Side-chain swaps in a nanobody against a DUF4402 protein

The target is a DUF4402 domain-containing protein from unclassified Betaproteobacteria.

Target sequence: MLNKHWITIVKFFIFFVSLFFVQNNYAASMDPPTLKYLGSFQFDLNATYFIDDYKMFSDFGPGKITLKDGGSGIVNVCNENTDVIANDKKTIALTVSCEIIMDDGAGLRLQYYGRIVPGKGFYEKVEHGETAKVNDGVDSWFTGVTFRTSSKKYAYLNNELIVGRGTSLTFPKGMRNGSVNYDFYKVTY

Starting nanobody, numbered sequentially along the chain: QVQLQESGGGVVGPGGSLRLACAFSGRTLSGYTPAWFRQTPGEERDFVAAIMRIANATSYGDFVEGRFTITRDNAKNTVNLQMNFLKPEDTADYYCAARENIIKGVEYTYWGQGTQVTVSS

Backbone model:
């Protein structure tokens, strides 16, 4: 008689413990993708021209890319198609394409699109040629970045989806050029 | 080429209001970024406000503290500065200025002759 009641209690306890583990395992299986540092990307901002109430075009100078793996290159030319989103009259929609020459002569094409959400003081920084950063004139600044190359050394970039995190935006003043700066992160598991 | 003419200055008591206007002629306002500056005798000009073409984005000098509002009317070719809660420290000559719609080095190359604002206690 004691063994029958004990066996029933143990079976009930084992079943309850099994349900608990199943719930915990389901929660853990939905881990988000992670970001791993890939490198830094910078180019000069010489001027910005306002085409109409929402469209702008920038004169970009040269720049540099430095990859964590030790590869580096010169940003030769960038072009943009950037505008303020008319619906909210605030968010800056970035579309940029750059041509890069790596130190071994490899050509990379970089393309990105993204968003700058101006914060308090952003346009004062524009007026005075100052630096804007997230939490200092910018509320949010992220880009989606892709590469294209025929280089065997850099061919791994063809397979990457990259997040660009804007780190600083310095507006030009007088003869001093501004700058656009990003840290790049690859999306991984 | 572009001509800038201020109006609306005068004498007002503390806490009072004035509306300054700047009329553009010779060229259309839409081609420029207009601004207001102020100057007291013996001092450099202080930046008051600007309004950019892009999204009508505004910028203000720190001393404004939300009391002034810059607006533009492209149809009337005018820029206005609504000045509220005026203080004796706001007593100055107020200048309308303009620059090209370029962020390359913010220099105001066109200036009006100024209009006097006096806030007397």
């Amino acid at each position: 008689m004691l063994n029958k009641h004990w066996i029933t209690i143990v079976k009930f306890f084992i079943f309850f413990v099994s349900l608990f583990f199943v719930q915990n395992n389901y929660a853990a299986s939905m881990d988000p993708p992670t970001l791993k540092y890939l490198g830094s990307f910078q180019f000069d901002l010489n001027a910005t021209y306002f085409i109409d109430d929402y469209k702008m075009f920038s004169d970009f100078g040269p720049g540099k890319i430095t990859l964590k793996d030790g590869g580096s290159g010169i940003v030769n030319v960038c072009n943009e198609n950037t505008d303020v989103i008319a619906n909210d009259k605030k968010t800056i929609a970035l579309t940029v394409s750059c041509e890069i020459i790596m130190d071994d002569g490899a050509g990379l094409r970089l393309q990105y699109y993204g968003r700058i959400v101006p914060g308090k003081g952003f346009y004062e920084k524009v007026e005075h040629g100052e630096t804007a950063k997230v939490n200092d004139g910018v509320d949010s600044w992220f880009t989606g970045v892709t590469f294209r190359t025929s280089s065997k050394k850099y061919a791994y970039l063809n397979n990457e989806l990259i997040v660009g995190r804007g780190t600083s935006l310095t507006f030009p003043k007088g003869m001093r050029n501004g700058s656009v700066n990003y840290d790049f992160y690859k999306v991984t598991y | 080429q572009v001509q800038l003419q201020e109006s609306g200055g005068g004498v007002v008591g503390p806490g009072g209001s004035l509306r300054l206007a700047c009329a553009f002629s010779g060229r259309t306002l839409s081609g420029y970024t207009p601004a207001w500056f102020r100057q007291t005798p013996g001092e450099e000009r202080d930046f008051v406000a600007a309004i950019m073409r892009i999204a009508n984005a505004t910028s203000y000098g720190d001393f404004v503290e939300g009391r002034f509002t810059i607006t533009r009317d492209n149809a009337k070719n005018t820029v206005n500065l609504q000045m509220n809660f005026l203080k004796p420290e706001d007593t100055a000559d107020y200048y309308c200025a303009a620059r090209e719609n370029i962020i390359k080095g913010v220099e105001y190359t066109y200036w009006g002759q100024g209009t006097q604002v006096t806030v007397s206690s």

Every structure and binding effect described here comes from computer prediction, not measurement.

The first variant pairs p.Gly31Leu in CDR1 with p.Met52Phe in CDR2, and computed binding goes up. Binder position 31 has no steady contact before or after. Phe52 keeps methionine's contacts with target Phe50, Tyr123 and Val126 and adds Glu127, plausibly because a broad ring suits this largely aromatic patch. Nearby, binder Arg53 gains target Phe50, and binder Ala55 trades target Val84 for Lys89. Neither swap can take sole credit, and both enter the template, the design on which further swaps are made.

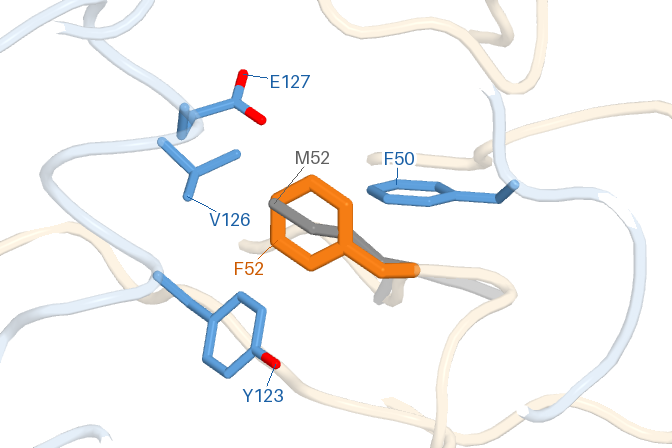
The p.Met52Phe swap by target Phe50, Tyr123, Val126 and Glu127, with the old side chain gray, the new one orange and target residues blue. In every panel, a dashed line is a polar contact in that particular model; a bond that most other predictions lack is treated as absent in the text.

Combining p.Ile54Ala in CDR2 with p.Tyr108Ile in CDR3 is predicted to weaken binding sharply, and no reliable pose emerges. In the template, Ile54 nestles among target Phe50, Tyr54, Lys55, Met56 and Val84, while Tyr108 hydrogen-bonds to target Glu127. Alanine offers much less nonpolar surface and isoleucine has no hydroxyl, so either could be responsible. The template stays.

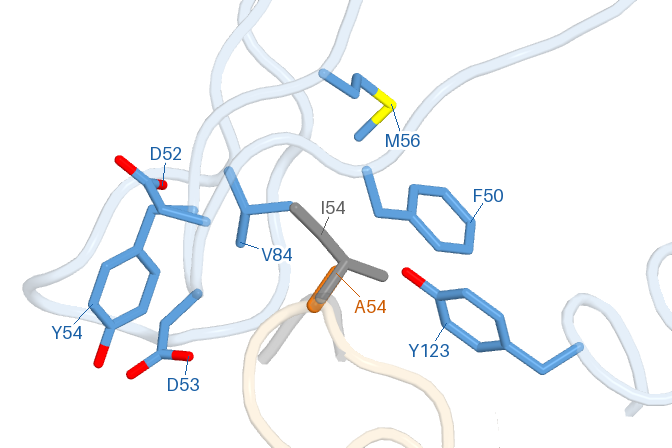
The p.Ile54Ala swap overlaid on the template pose, near target Phe50, Tyr54, Met56 and Val84.

With p.Thr58Asn in CDR2 and p.Val106Phe in CDR3, computed binding goes down. Binder residue 58 only grazes target Tyr123 and Glu124 in either form. Val106 brushes target Val126 and Glu127, whereas Phe106 brushes Gly174. Such faint contacts do not explain the drop, and neither swap is kept.

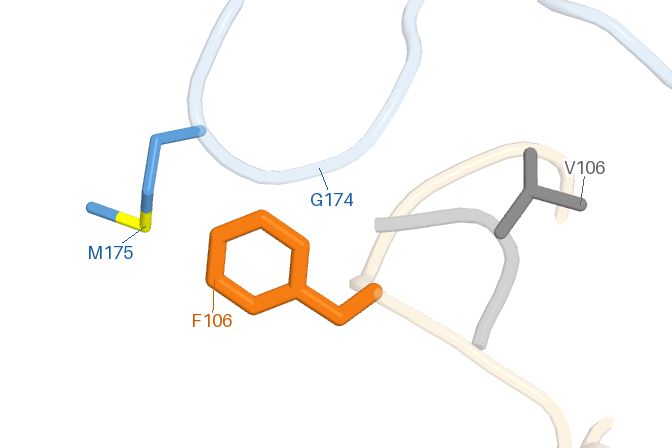
The p.Val106Phe swap near target Gly174 and Met175, with the template overlaid on the variant's pose.

The swaps p.Ser59His in CDR2 and p.Lys104Met in CDR3 are predicted to weaken binding greatly, leaving the docking uncertain. Ser59 rests against target Glu124, and Lys104 against target Ala47. A histidine ring may crowd a spot that fits serine, though methionine's part cannot be separated. Both are dropped.

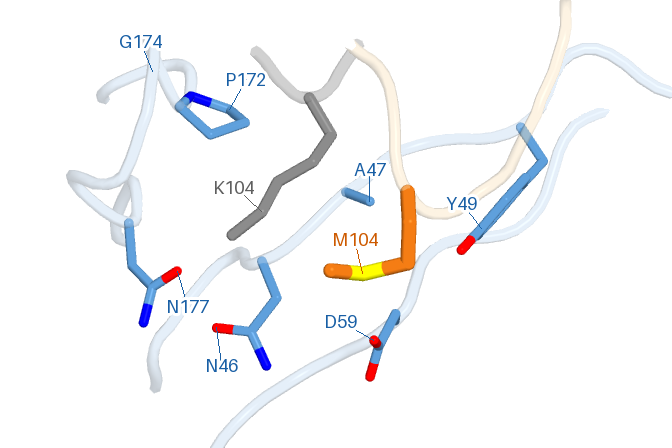
The p.Lys104Met swap overlaid on the template pose, near target Asn46, Ala47, Tyr49 and Pro172.

Two CDR3 swaps, p.Lys104Ser and p.Val106Gly, are together predicted to strengthen binding. Where lysine touched target Ala47, Ser104 forms a backbone-to-backbone hydrogen bond with target Thr48 and meets Pro172. Gly106 only skims target Gly174. Smaller residues may let the loop settle against the target's strand.

Neighboring contacts shift too. Binder Ile103 gains target Tyr49 and Met56 but loses Val126, binder Arg53 lies closer against target Asp53, and binder Phe52 gives up target Phe50 and Glu127. This variant becomes the template.

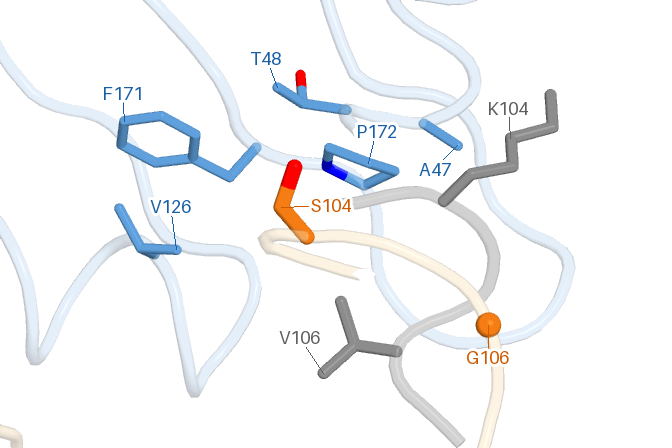
The p.Lys104Ser and p.Val106Gly swaps near target Ala47, Thr48, Val126 and Pro172, with the previous template overlaid on the variant's pose.

Computed binding goes down steeply with p.Thr33Ile in CDR1 and p.Ile54Glu, and the nanobody cannot be placed reliably. Thr33 has only a glancing contact with target Phe50. Ile54, however, lies against target Phe50, Tyr54, Met56 and Val84, where a charged glutamate would probably be costly to bury. The template is unchanged.

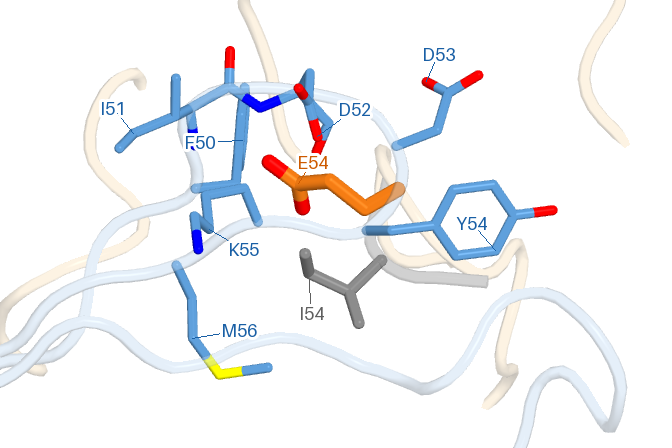
The p.Ile54Glu swap overlaid on the template pose, near target Phe50, Asp52, Asp53, Tyr54 and Met56.

Adjacent CDR2 swaps, p.Ala57Met and p.Thr58Lys, are predicted to weaken binding substantially. Met57 retains alanine's contact with target Tyr123 and reaches Lys90, while residue 58 remains peripheral. Binder Ala55 moves from target Lys89 to Tyr54 and Lys90, and binder Arg72 gains a salt bridge with target Asp53. These contacts do not account for the loss, a reminder that added contacts need not help. The variant is set aside.

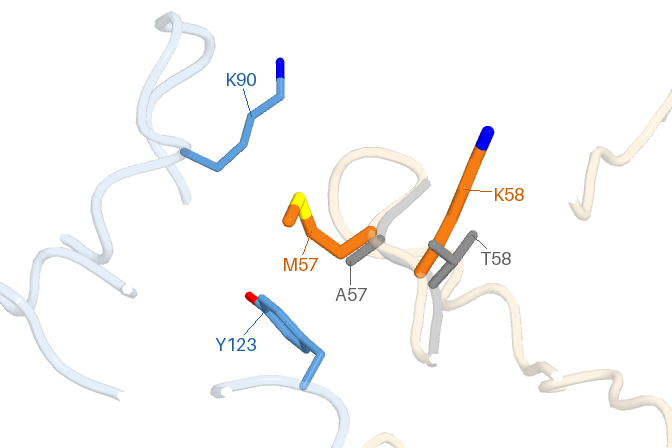
The p.Ala57Met and p.Thr58Lys swaps beside target Lys90 and Tyr123.

For p.Thr33Tyr with p.Ile54Gln, computed binding goes far down and the nanobody docks differently. Tyr33 hydrogen-bonds to target Glu99 instead of grazing Phe50 as threonine did, and Gln54 holds no steady contact. A polar amide may be unable to anchor the loop in isoleucine's hydrophobic patch, or the bulky tyrosine may favor the shift. Neither swap is retained.

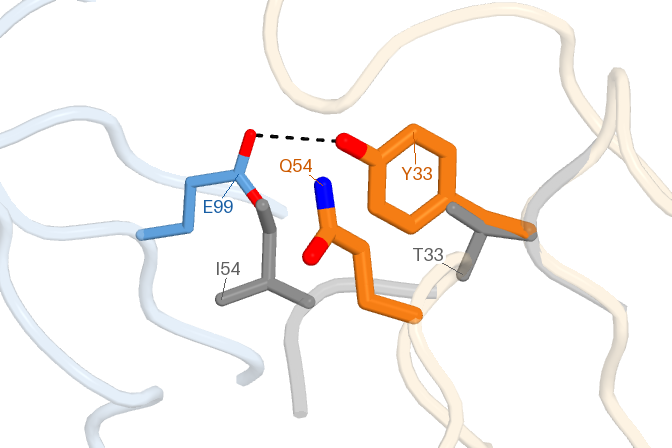
The p.Ile54Gln and p.Thr33Tyr swaps with target Glu99, the template overlaid on the variant's pose.

In CDR3, p.Asn101Ser and p.Tyr108Phe are predicted to weaken binding severely, with no dependable pose. Asn101 bonds to target Phe50 through the backbone, which serine could also do, although the side chain may help shape the loop. Phenylalanine keeps the ring of Tyr108 but lacks its hydroxyl, the likely hydrogen-bond donor to target Glu127. The template stands.

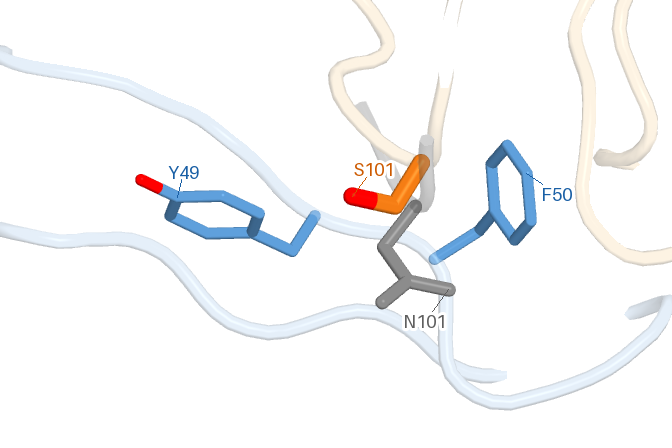
The p.Asn101Ser swap beside target Tyr49 and Phe50.

A variant carrying p.Tyr32Asn in CDR1 and p.Ala55Ser in CDR2 sends computed binding sharply down and leaves the pose unresolved. Tyr32 hardly reaches target Phe50, while Ala55 makes a backbone hydrogen bond with target Asp53 and touches Lys89. Serine could keep that bond, so the contacts offer no clear explanation. Both swaps are discarded.

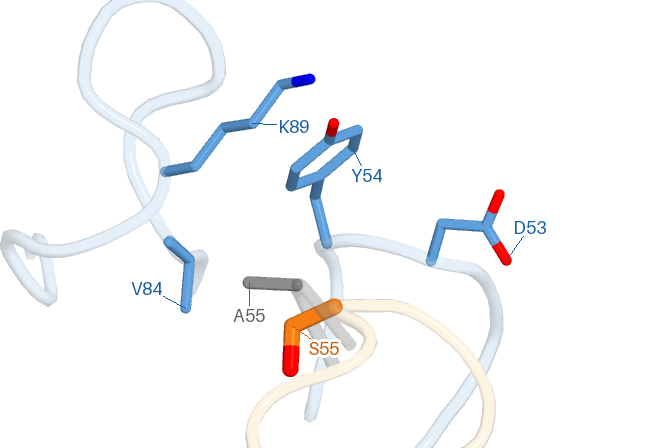
The p.Ala55Ser swap overlaid on the template pose, near target Asp53, Tyr54, Val84 and Lys89.

Pairing p.Ile54Met with p.Ser104Gly is predicted to weaken binding markedly, and the model finds no convincing placement. Methionine is hydrophobic but unbranched, and may fit less snugly around target Phe50 and Met56. Glycine may loosen the backbone that Ser104 presents to target Thr48, and has no side chain to offer Pro172. The template keeps Ile54 and Ser104.

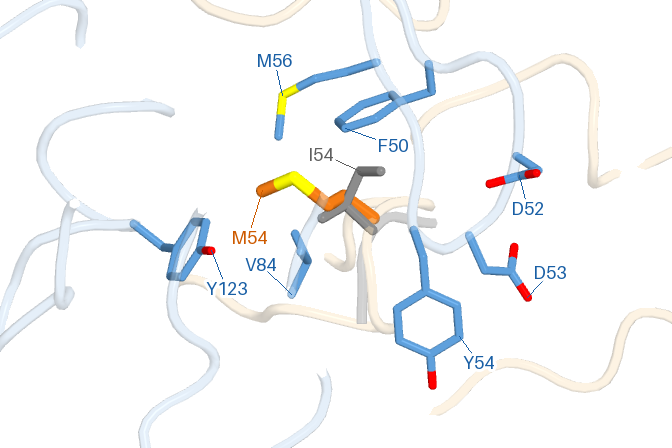
The p.Ile54Met swap beside target Phe50, Tyr54, Met56 and Val84.

With p.Leu31Gly and p.Arg53Lys, computed binding goes down by a wide margin. Binder residue 31 merely skims target Phe50 either way. Lys53 preserves the salt bridge to target Asp53 and the contacts with Phe50 and Asp52, but loses arginine's close packing against Asp53. So small a difference hardly explains the drop; arginine's flat, charged tip may matter, or Leu31 may support CDR1 indirectly. Both template residues stay.

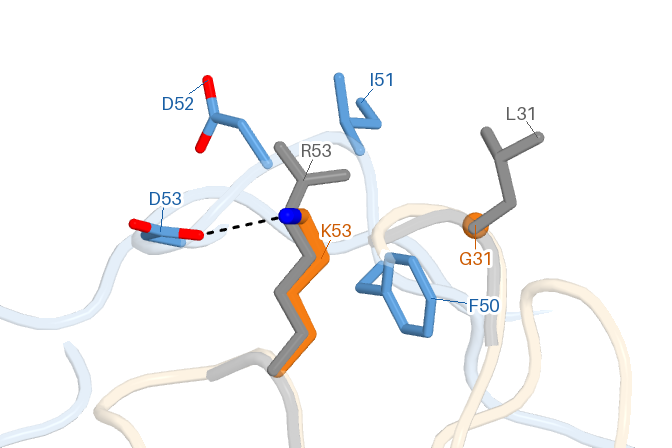
The p.Arg53Lys and p.Leu31Gly swaps near target Phe50, Ile51, Asp52 and Asp53.

The combination of p.Leu31Ile and p.Tyr108Gly is predicted to weaken binding heavily, and no trustworthy complex results. The first is a mild change at the interface's edge. The second removes both the ring and the hydroxyl that Tyr108 sets against target Glu127, making it the likelier cause. Neither is carried forward.

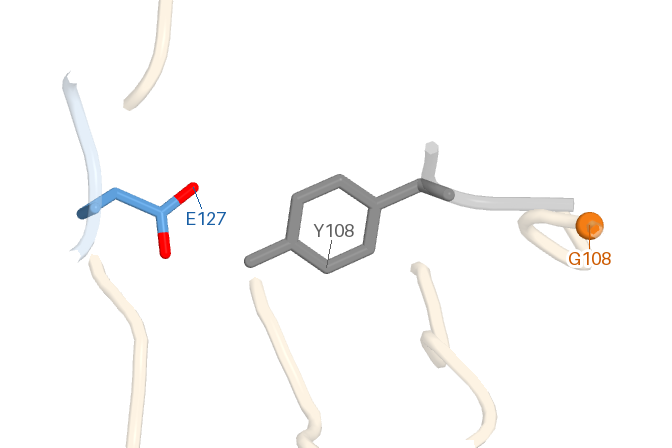
The p.Tyr108Gly swap overlaid on the template pose, beside target Glu127.

Computed binding goes down drastically for p.Arg99Tyr and p.Ile103Met in CDR3, with the pose in doubt. Neutral tyrosine cannot replace the salt bridge from Arg99 to target Glu127. Ile103 bonds to the backbone of target Thr48 and sits against Tyr49, Phe50 and Met56, a strand-like arrangement that may suit its branched side chain better than methionine. The template remains.

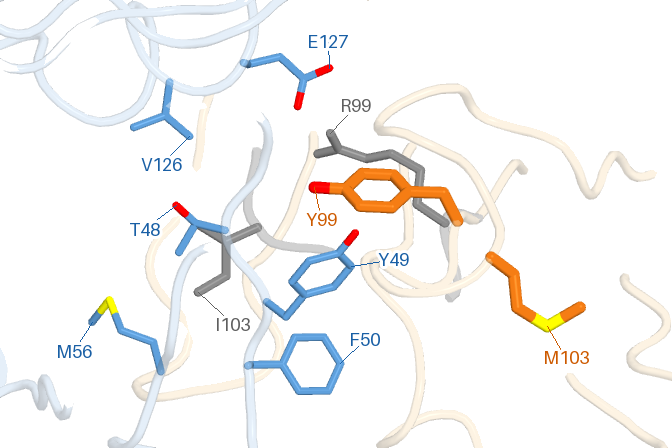
The p.Ile103Met and p.Arg99Tyr swaps overlaid on the template pose, near target Thr48, Tyr49, Phe50, Met56 and Glu127.

Introducing p.Arg53Ser with p.Gly105Asp in CDR3 is predicted to weaken binding greatly, and the docking becomes unreliable. Serine has neither the reach nor the charge of Arg53 for target Asp52 and Asp53. Gly105 passes lightly by target Asn46 and Pro172, where aspartate might strain the loop. The pair is dropped.

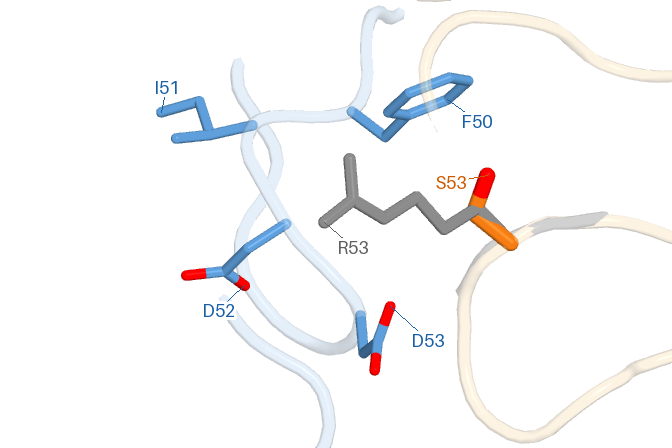
The p.Arg53Ser swap overlaid on the template pose, near target Phe50, Ile51, Asp52 and Asp53.

Under p.Arg53Glu and p.Ile54Asn, computed binding goes steeply down, without a credible pose. Glutamate would put a negative charge beside target Asp52 and Asp53, replacing a salt bridge with likely repulsion. Asparagine would bring a polar group to the hydrophobic patch that Ile54 covers. The template is kept.

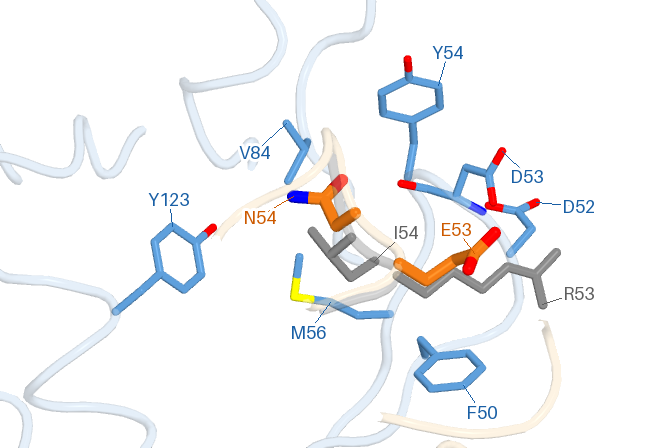
The p.Ile54Asn and p.Arg53Glu swaps overlaid on the template pose, near target Phe50, Asp52, Asp53, Tyr54 and Met56.

The swaps p.Phe52Met and p.Arg53Asn are predicted to weaken binding strongly, leaving the nanobody's position unsettled. Methionine replaces the ring lying against target Tyr123 and Val126, but it occupied this site in the starting design. Suspicion therefore falls more on neutral asparagine, which cannot form a salt bridge with target Asp53. Neither swap is adopted.

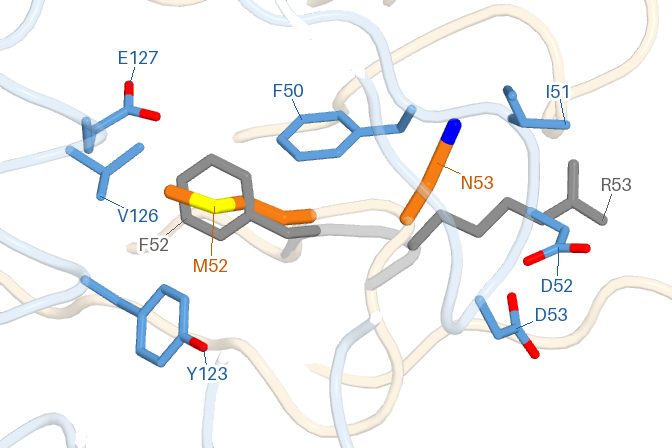
The p.Phe52Met and p.Arg53Asn swaps near target Phe50, Asp52, Asp53, Tyr123 and Val126.

The best design overall carries p.Gly31Leu, p.Met52Phe, p.Lys104Ser and p.Val106Gly. Its computed binding is far stronger than the starting nanobody's, and its interface is predicted with confidence.

Final sequence: QVQLQESGGGVVGPGGSLRLACAFSGRTLSLYTPAWFRQTPGEERDFVAAIFRIANATSYGDFVEGRFTITRDNAKNTVNLQMNFLKPEDTADYYCAARENIISGGEYTYWGQGTQVTVSS

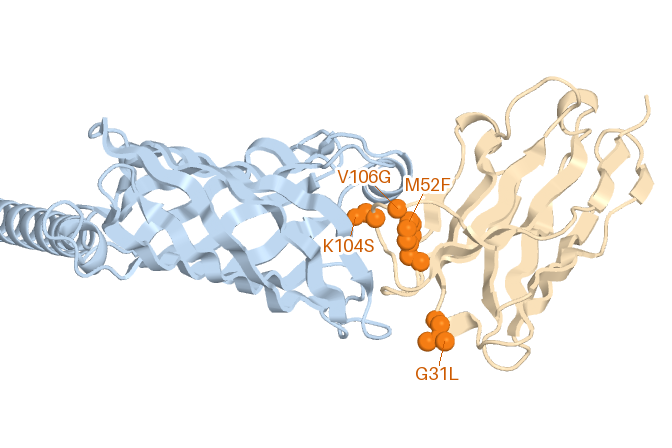
The whole final complex, with the target pale blue, the binder pale orange and side chains that differ from the start as orange spheres.

Because swaps come in pairs, preferences at single positions remain inferences. In CDR2, the predictions favor a branched hydrophobic Ile54 against target Phe50, Tyr54, Met56 and Val84, Arg53 beside target Asp52 and Asp53, and a large nonpolar Phe52 against target Tyr123 and Val126. Small residues at binder positions 55, 57 and 59 complete this surface.

In CDR3, the predictions favor backbone hydrogen bonds from Asn101, Ile103 and Ser104 to the target's Thr48–Phe50 strand, with a hydrophobic side chain at 103 and small residues from 104 to 106. On the target's helix, Glu127 takes a positive charge from binder Arg99 and a hydrogen bond from Tyr108. Framework Phe47 and Tyr60, which are never varied, also meet this helix.

The changes to avoid, on these predictions, are shrinking binder position 54 or making it polar, removing the positive charge at 53 or 99, losing the hydroxyl at 108, and adding bulk at 57, 59 or 106. Even conservative swaps such as p.Arg53Lys and p.Ile54Met appear in variants with much weaker computed binding, so shape seems to matter here alongside charge and hydrophobicity.